Interviewer: The target is a GIY-YIG/LAGLIDADG protein from the leotiomyceta fungi, possibly a single domain of it.

Its sequence is: MEGLKKILSIKASMNRGLPEKLIKEFTNIIPTTRPELKYHLIPDPCWIAGFASGEGCLMVRVRDSYTSLTGSKVELIFQITQHTRDKILIISLINYLGCGKYRERKGGLAGDYLVYKLSDITDKIIPFFDKYPILGVKSLEYNDFKLVSNVMKNKGHLTIEGLNQIKQIQSGMNTNRSIEVPTTIS

The starting minibinder, 65 residues long, is: SFLEEFMEESRKNPQMFRRVMKEFAKEDAPLALYAYRRLIGRMPDFDEKVAREVRREIKEELRKQ

Predicted complex (target, then binder):
Amino acid sequence: MEGLKKILSIKASMNRGLPEKLIKEFTNIIPTTRPELKYHLIPDPCWIAGFASGEGCLMVRVRDSYTSLTGSKVELIFQITQHTRDKILIISLINYLGCGKYRERKGGLAGDYLVYKLSDITDKIIPFFDKYPILGVKSLEYNDFKLVSNVMKNKGHLTIEGLNQIKQIQSGMNTNRSIEVPTTIS
Amino acid sequence: SFLEEFMEESRKNPQMFRRVMKEFAKEDAPLALYAYRRLIGRMPDFDEKVAREVRREIKEELRKQ
Repeated sequence: MEGLKKILSIKASMNRGLPEKLIKEFTNIIPTTRPELKYHLIPDPCWIAGFASGEGCLMVRVRDSYTSLTGSKVELIFQITQHTRDKILIISLINYLGCGKYRERKGGLAGDYLVYKLSDITDKIIPFFDKYPILGVKSLEYNDFKLVSNVMKNKGHLTIEGLNQIKQIQSGMNTNRSIEVPTTIS
Repeated sequence: SFLEEFMEESRKNPQMFRRVMKEFAKEDAPLALYAYRRLIGRMPDFDEKVAREVRREIKEELRKQ
């Protein structure tokens, strides 16, 4: 194995032939018998982690609600947006994770994978990404999203103290979400 | 396996990963995006800045193709 590692390192430093090996490796994995599924197959859970690392949005929303004891309602949302041509991929994600819904946006150019039912967040989404982590998970929105999910799992969002805790976490998420912002990346 | 060795080398040398994936995307951008997701999901400790740059470069190639 050490000899193979050395050979790969040499070729990587030369940057020759390695892209061709990757193309071959991934072409052989994708079945050709159903070409409509070529890039919409979810091969394993790590692929979902990579997908969510680039495309996922974790949201905590606090809205006024006069019917709530605290005067506010908290919503946790996990969202992935794709062009409508990739609807099959989002349907595959619903089937794989066992939760979520597809909602096409007005105009027909985009659609959303949406998870907002609290039990789906706490029992399916969080356990999944605990096991298959999103890139940069240690200091980012996922940890804060998970913190809020734990408060809500214990019904803390139905108390003024828990609501205030959630609002404080939410405020930090907006600040931490802009870690990229010191340089406006376009 | 080849993929495991490639991922190990990529963690040590993120710029190698970027160069290789850029060439991959020039040849087949849809397949490069698929491969990117699979590889990044197996490297949650990978350089986040480089990962974002690679994703952006693949998506740029995807728009051309």

Where do they meet?

Designer: The target's site is mostly helical, with a hydrophobic patch around L18, L22 and F26, a stretch from Y39 to E55, and a loop around L135. All structures and outcomes here are computed predictions, so real binding may differ.

Interviewer: The first step is F2S+R37F. Binder F2 touches target L18, K21, L22 and E25, while R37 lies against target W47, G50 and F51 and forms a salt bridge with E55. What happens to predicted affinity?

Designer: It falls sharply in the model. S2 keeps only a hydrogen bond to target E25, and F37 retains its neighbours without the salt bridge. Either loss could be responsible. The starting design remains the parent, the best so far.

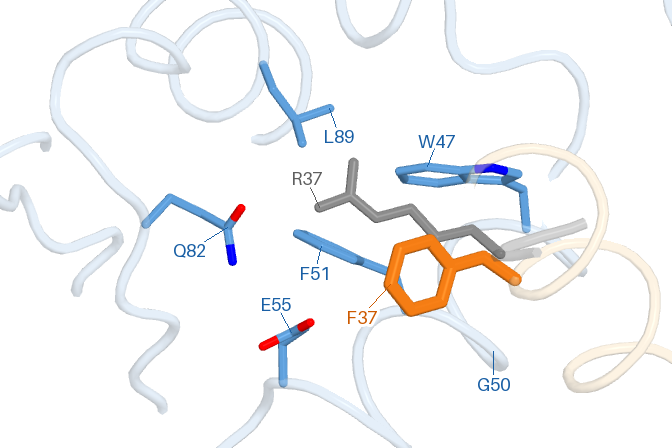
R37F beside target W47, G50, F51 and E55, with the old side chain gray, the new one orange and target residues blue. The close-ups each come from a single predicted structure, whose polar contacts are dashed; the discussion ignores those that don't recur across predictions.

Interviewer: Binder E27, in helix 2, rests against target I23. How does E27K compare with the parent?

Designer: It probably outperforms it, and becomes the new parent. K27 still touches I23 and adds a salt bridge to target E20, so replacing a like charge with an opposite one plausibly explains the gain.

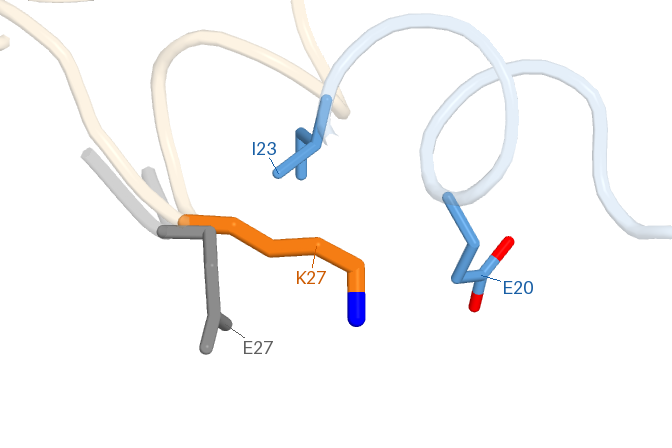
E27K with target E20 and I23.

Interviewer: In the same helix, V20 contacts target L18 and P19. Is V20I likely to strengthen binding?

Designer: No, it is predicted to be neutral, so valine stays. Isoleucine meets the same residues, and its extra carbon apparently adds little.

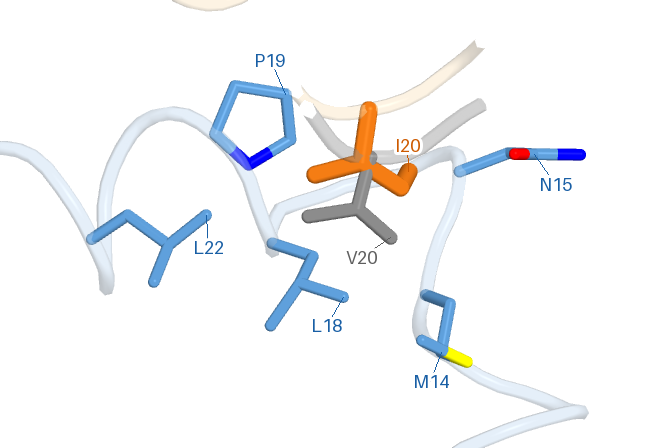
V20I near target L18, P19 and L22.

Interviewer: Binder K27 touches target I23 and pairs with E20. Would you expect K27T to make a weaker binder?

Designer: Yes, a much weaker one in the prediction. Threonine keeps the I23 contact but is short and uncharged, which suggests that the lost salt bridge matters. K27 stays.

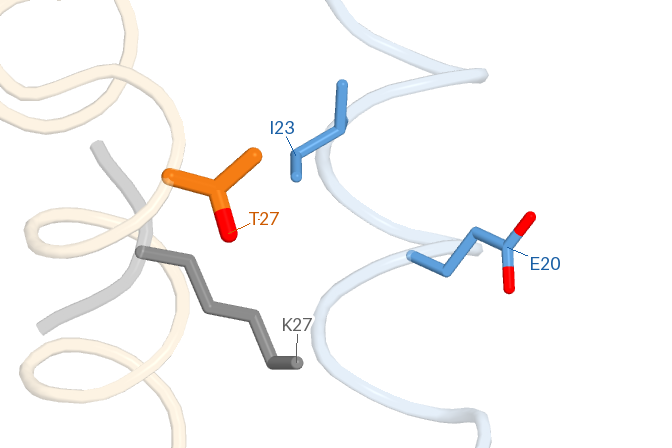
K27T with target E20 and I23.

Interviewer: Binder P30, early in helix 3, leans on target Y39. Which is modelled to bind more tightly, P30Y or the parent?

Designer: Neither; they look equivalent, and proline stays. Tyrosine also meets target Y39, and its larger ring finds no additional partner.

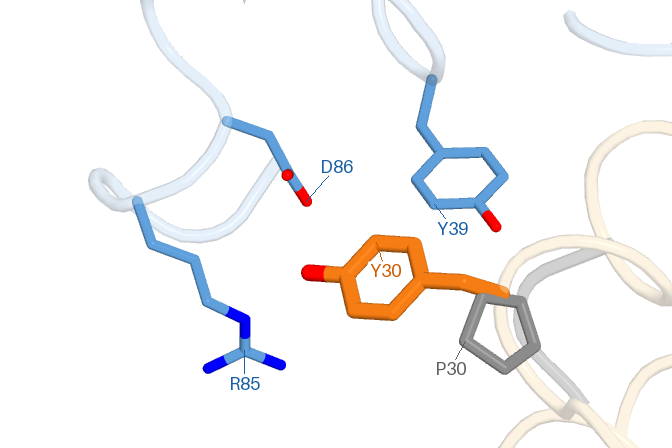
P30Y near target Y39, R85 and D86.

Interviewer: Binder F6, in helix 1, touches target L22, and the binder's loop residue P44 touches target P133. What does F6Y+P44T do to affinity?

Designer: Predicted affinity drops steeply, so neither is kept. Y6 reaches target M14 and L18 as well as L22, but T44 leaves P133 and only grazes L135 and G136. Losing proline's rigidity or burying a hydroxyl could be costly; this pair cannot separate the two.

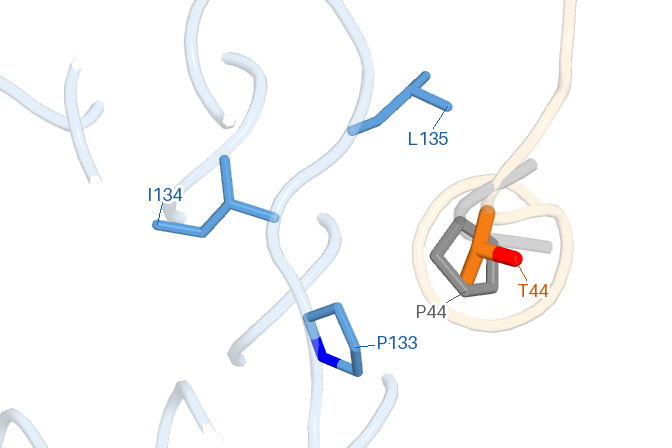
P44T beside target P133, I134 and L135.

Interviewer: Binder R55, in helix 4, hydrogen-bonds to the backbone of target G54 and forms a salt bridge with target E55. How do you rate R55E against the parent?

Designer: It probably underperforms by a wide margin and is dropped. Both bonds disappear, and the new glutamate sits close to the target's E55, where the negative charges presumably repel.

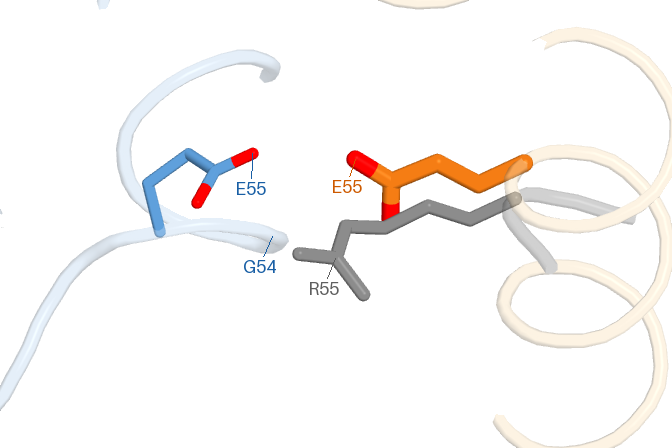
R55E with target G54 and E55.

Interviewer: Binder M21, in helix 2, only brushes target L22. Is M21F likely to strengthen binding?

Designer: No, it is predicted to weaken it, so methionine stays. Phenylalanine makes fuller contact with L22, so the contacts don't explain the loss.

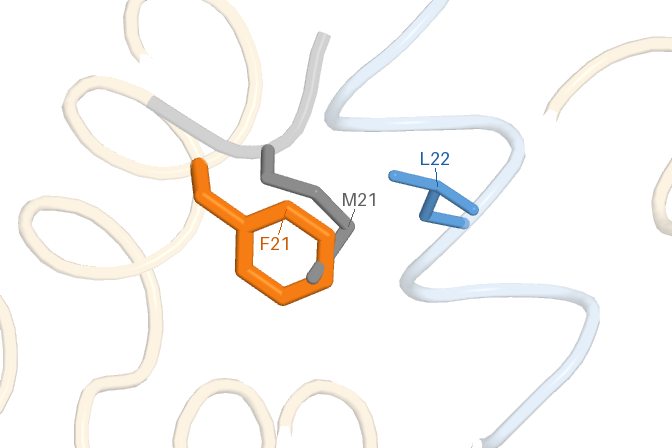
M21F beside target L22.

Interviewer: Back to binder F6, which sits against target L22. Might F6M make a weaker binder?

Designer: Yes, weaker as modelled, and F6 stays. Methionine finds no steady contact, the binder shifts, and its F2 loses target L18 and K21. The ring may help hold helix 1 in place.

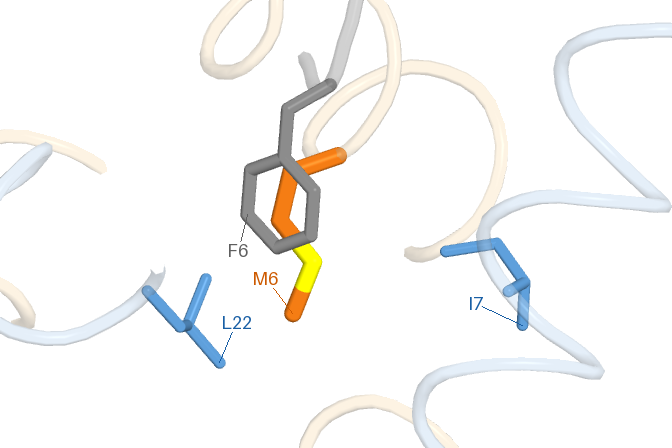
F6M near target I7 and L22.

Interviewer: Binder R37 lies along target W47, G50 and F51 and pairs with E55, while binder L39 touches target F26. Which should bind more tightly, R37Y+L39F or the parent?

Designer: The variant, by prediction, and it becomes the parent. Y37 keeps those neighbours and hydrogen-bonds to target E55, while F39 spans target L22 and F26. Binder R38 loses its salt bridge to target D44. Added aromatic contact may outweigh that, though neither substitution can be credited alone.

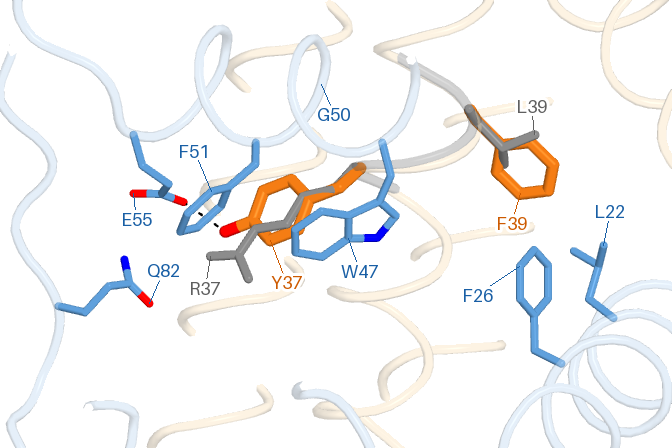
R37Y+L39F among target L22, F26, W47, G50, F51 and E55.

Interviewer: Binder F24, in helix 2, nestles against target L22 and I23. What happens to affinity with F24K?

Designer: Computed affinity falls, so F24 stays. Lysine touches target T27 instead, and the binder shifts, moving its F2 onto target F26 and I29. A charged side chain probably suits this hydrophobic patch poorly.

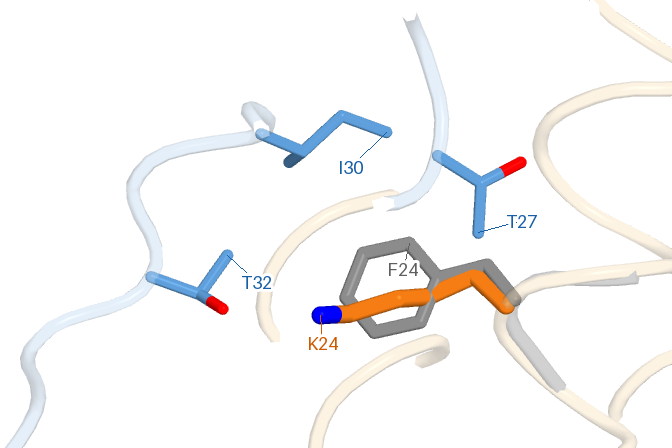
F24K near target T27, I30 and T32, with the old binder laid onto the new pose.

Interviewer: Binder R38, in helix 3, now just rests on target F26. How does R38Y measure up?

Designer: It probably outperforms the parent, and is carried forward. Tyrosine touches the same F26, so no new partner explains the gain. With the salt bridge already gone, a ring may simply suit that aromatic neighbour better than a charge does.

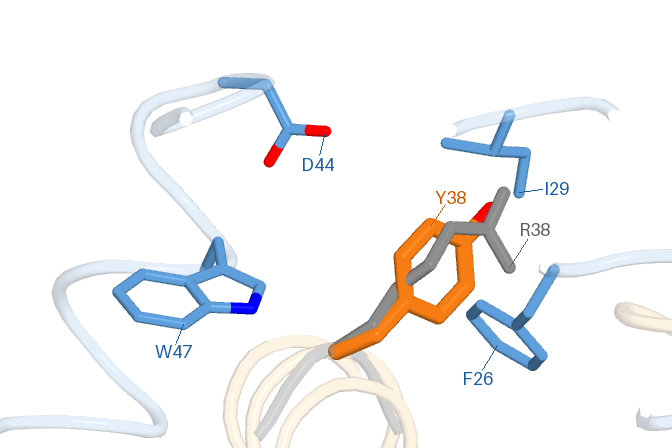
R38Y among target F26, I29, D44 and W47.

Interviewer: Binder E48, in helix 4, touches target G136 and V137 and hydrogen-bonds to the V137 backbone. Is E48F likely to strengthen binding?

Designer: No, the expected effect is neutral, and the parent stands. Phenylalanine settles against target L135, perhaps trading the hydrogen bond for a hydrophobic contact of similar worth.

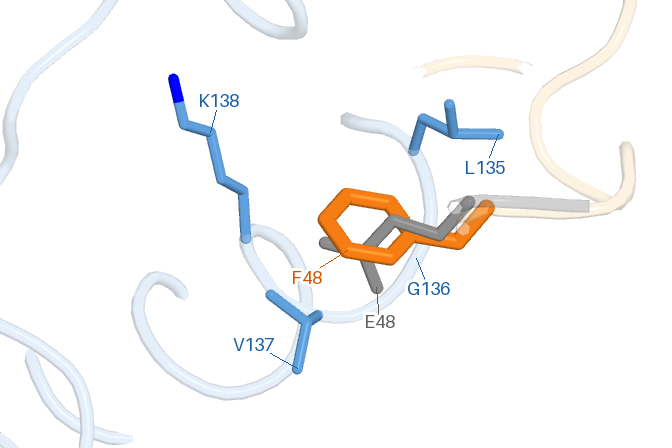
E48F beside target L135, G136, V137 and K138.

Interviewer: Binder R55 still bonds to target G54 and E55. Could you tell me whether R55H makes a weaker binder?

Designer: Not weaker, just equivalent in the model, so arginine stays. Histidine touches G54 and hydrogen-bonds to target E55. Taken with R55E, this suggests that a hydrogen-bond donor suffices here, without a full positive charge.

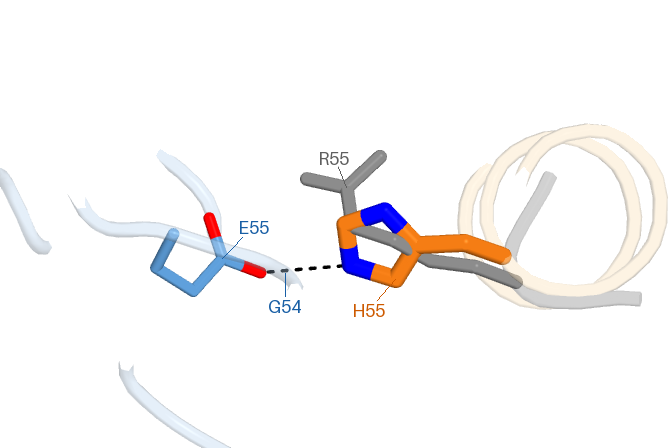
R55H with target G54 and E55.

Interviewer: E48A shortens the binder side chain that meets target G136 and V137. Which is predicted to bind more tightly, variant or parent?

Designer: Neither; they look alike, and E48 stays. Alanine scarcely reaches the target's loop. Since glutamate, phenylalanine and alanine fare similarly, this position probably contributes little.

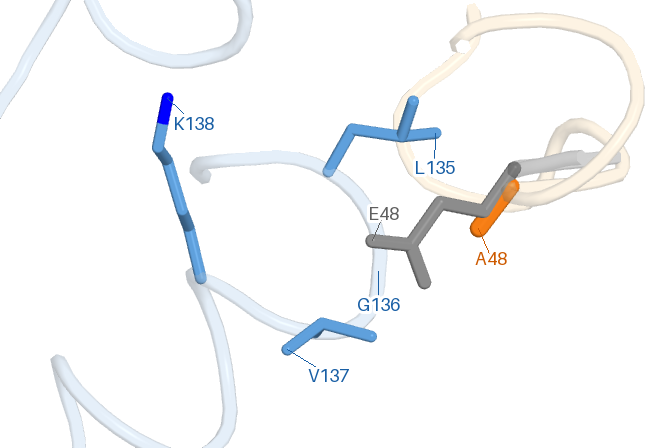
E48A beside target L135, G136, V137 and K138.

Interviewer: Binder Y38 lies against target F26. What happens to affinity with Y38W?

Designer: Predicted affinity holds steady, so tyrosine stays. Tryptophan reaches target I29 and W47 as well as F26, but binder F24 loses its own contact with F26. The changes may cancel.

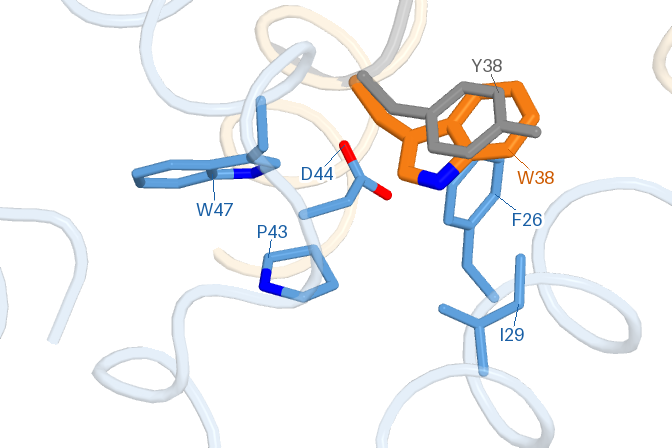
Y38W among target F26, I29 and W47.

Interviewer: In helix 3, A35 touches target F26, and I40 touches target G50 and L135. How does A35M+I40Y compare with the parent?

Designer: It probably underperforms badly, and is not kept. M35 still meets F26, while Y40 keeps L135 and exchanges G50 for target S53. Binder E23, F24 and P44 lose contact with target P19, F26 and P133, respectively. Extra bulk at either position may pry the surfaces apart.

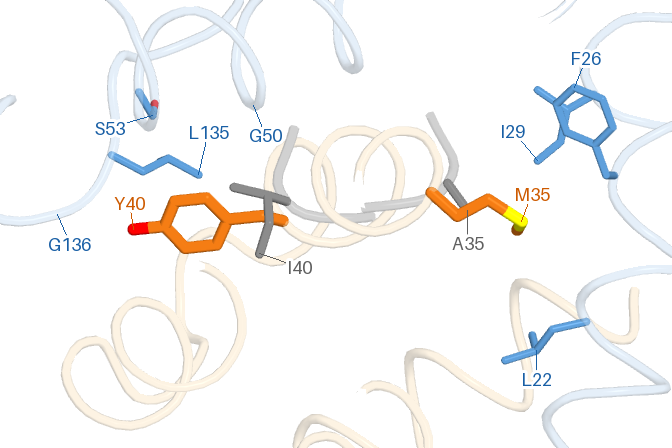
A35M+I40Y near target F26, G50, S53 and L135.

Interviewer: Which design comes out best overall?

Designer: The one carrying E27K+R37Y+R38Y+L39F. It is predicted to be far better than the start, with a confidently modelled interface.

Its sequence is: SFLEEFMEESRKNPQMFRRVMKEFAKKDAPLALYAYYYFIGRMPDFDEKVAREVRREIKEELRKQ

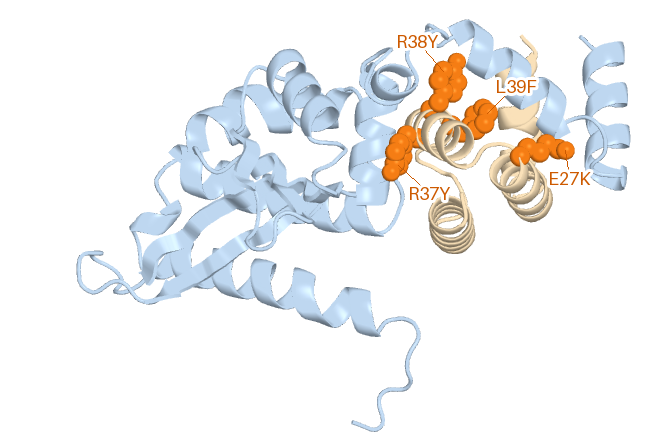
The final complex, with the target pale blue, the binder pale orange and side chains that differ from the start as orange spheres.

Interviewer: So what does this target want from a binder?

Designer: The predictions favor aromatic cover over target L22 and F26, supplied by binder F6, F24 and a tyrosine or tryptophan at 38. Binder F2 and F39 join that cluster, and Y37 lies over target W47, G50 and F51, though the evidence for these three comes only from paired substitutions. Binder L31 and Y34 also sit in the interface but are untested.

Around that core, they favor partners for the target's acids: lysine at binder position 27 for E20, and arginine or histidine at binder position 55 for target E55. Binder positions 20, 30 and 48 tolerate the alternatives tried.

On the binder, they argue against an acid at 55, threonine at 27, lysine at 24, methionine at 6, phenylalanine at 21, and enlarging 35 and 40 together. The pairs F2S+R37F and F6Y+P44T also fare poorly. A larger side chain that touches more of the target does not, by itself, improve predicted binding.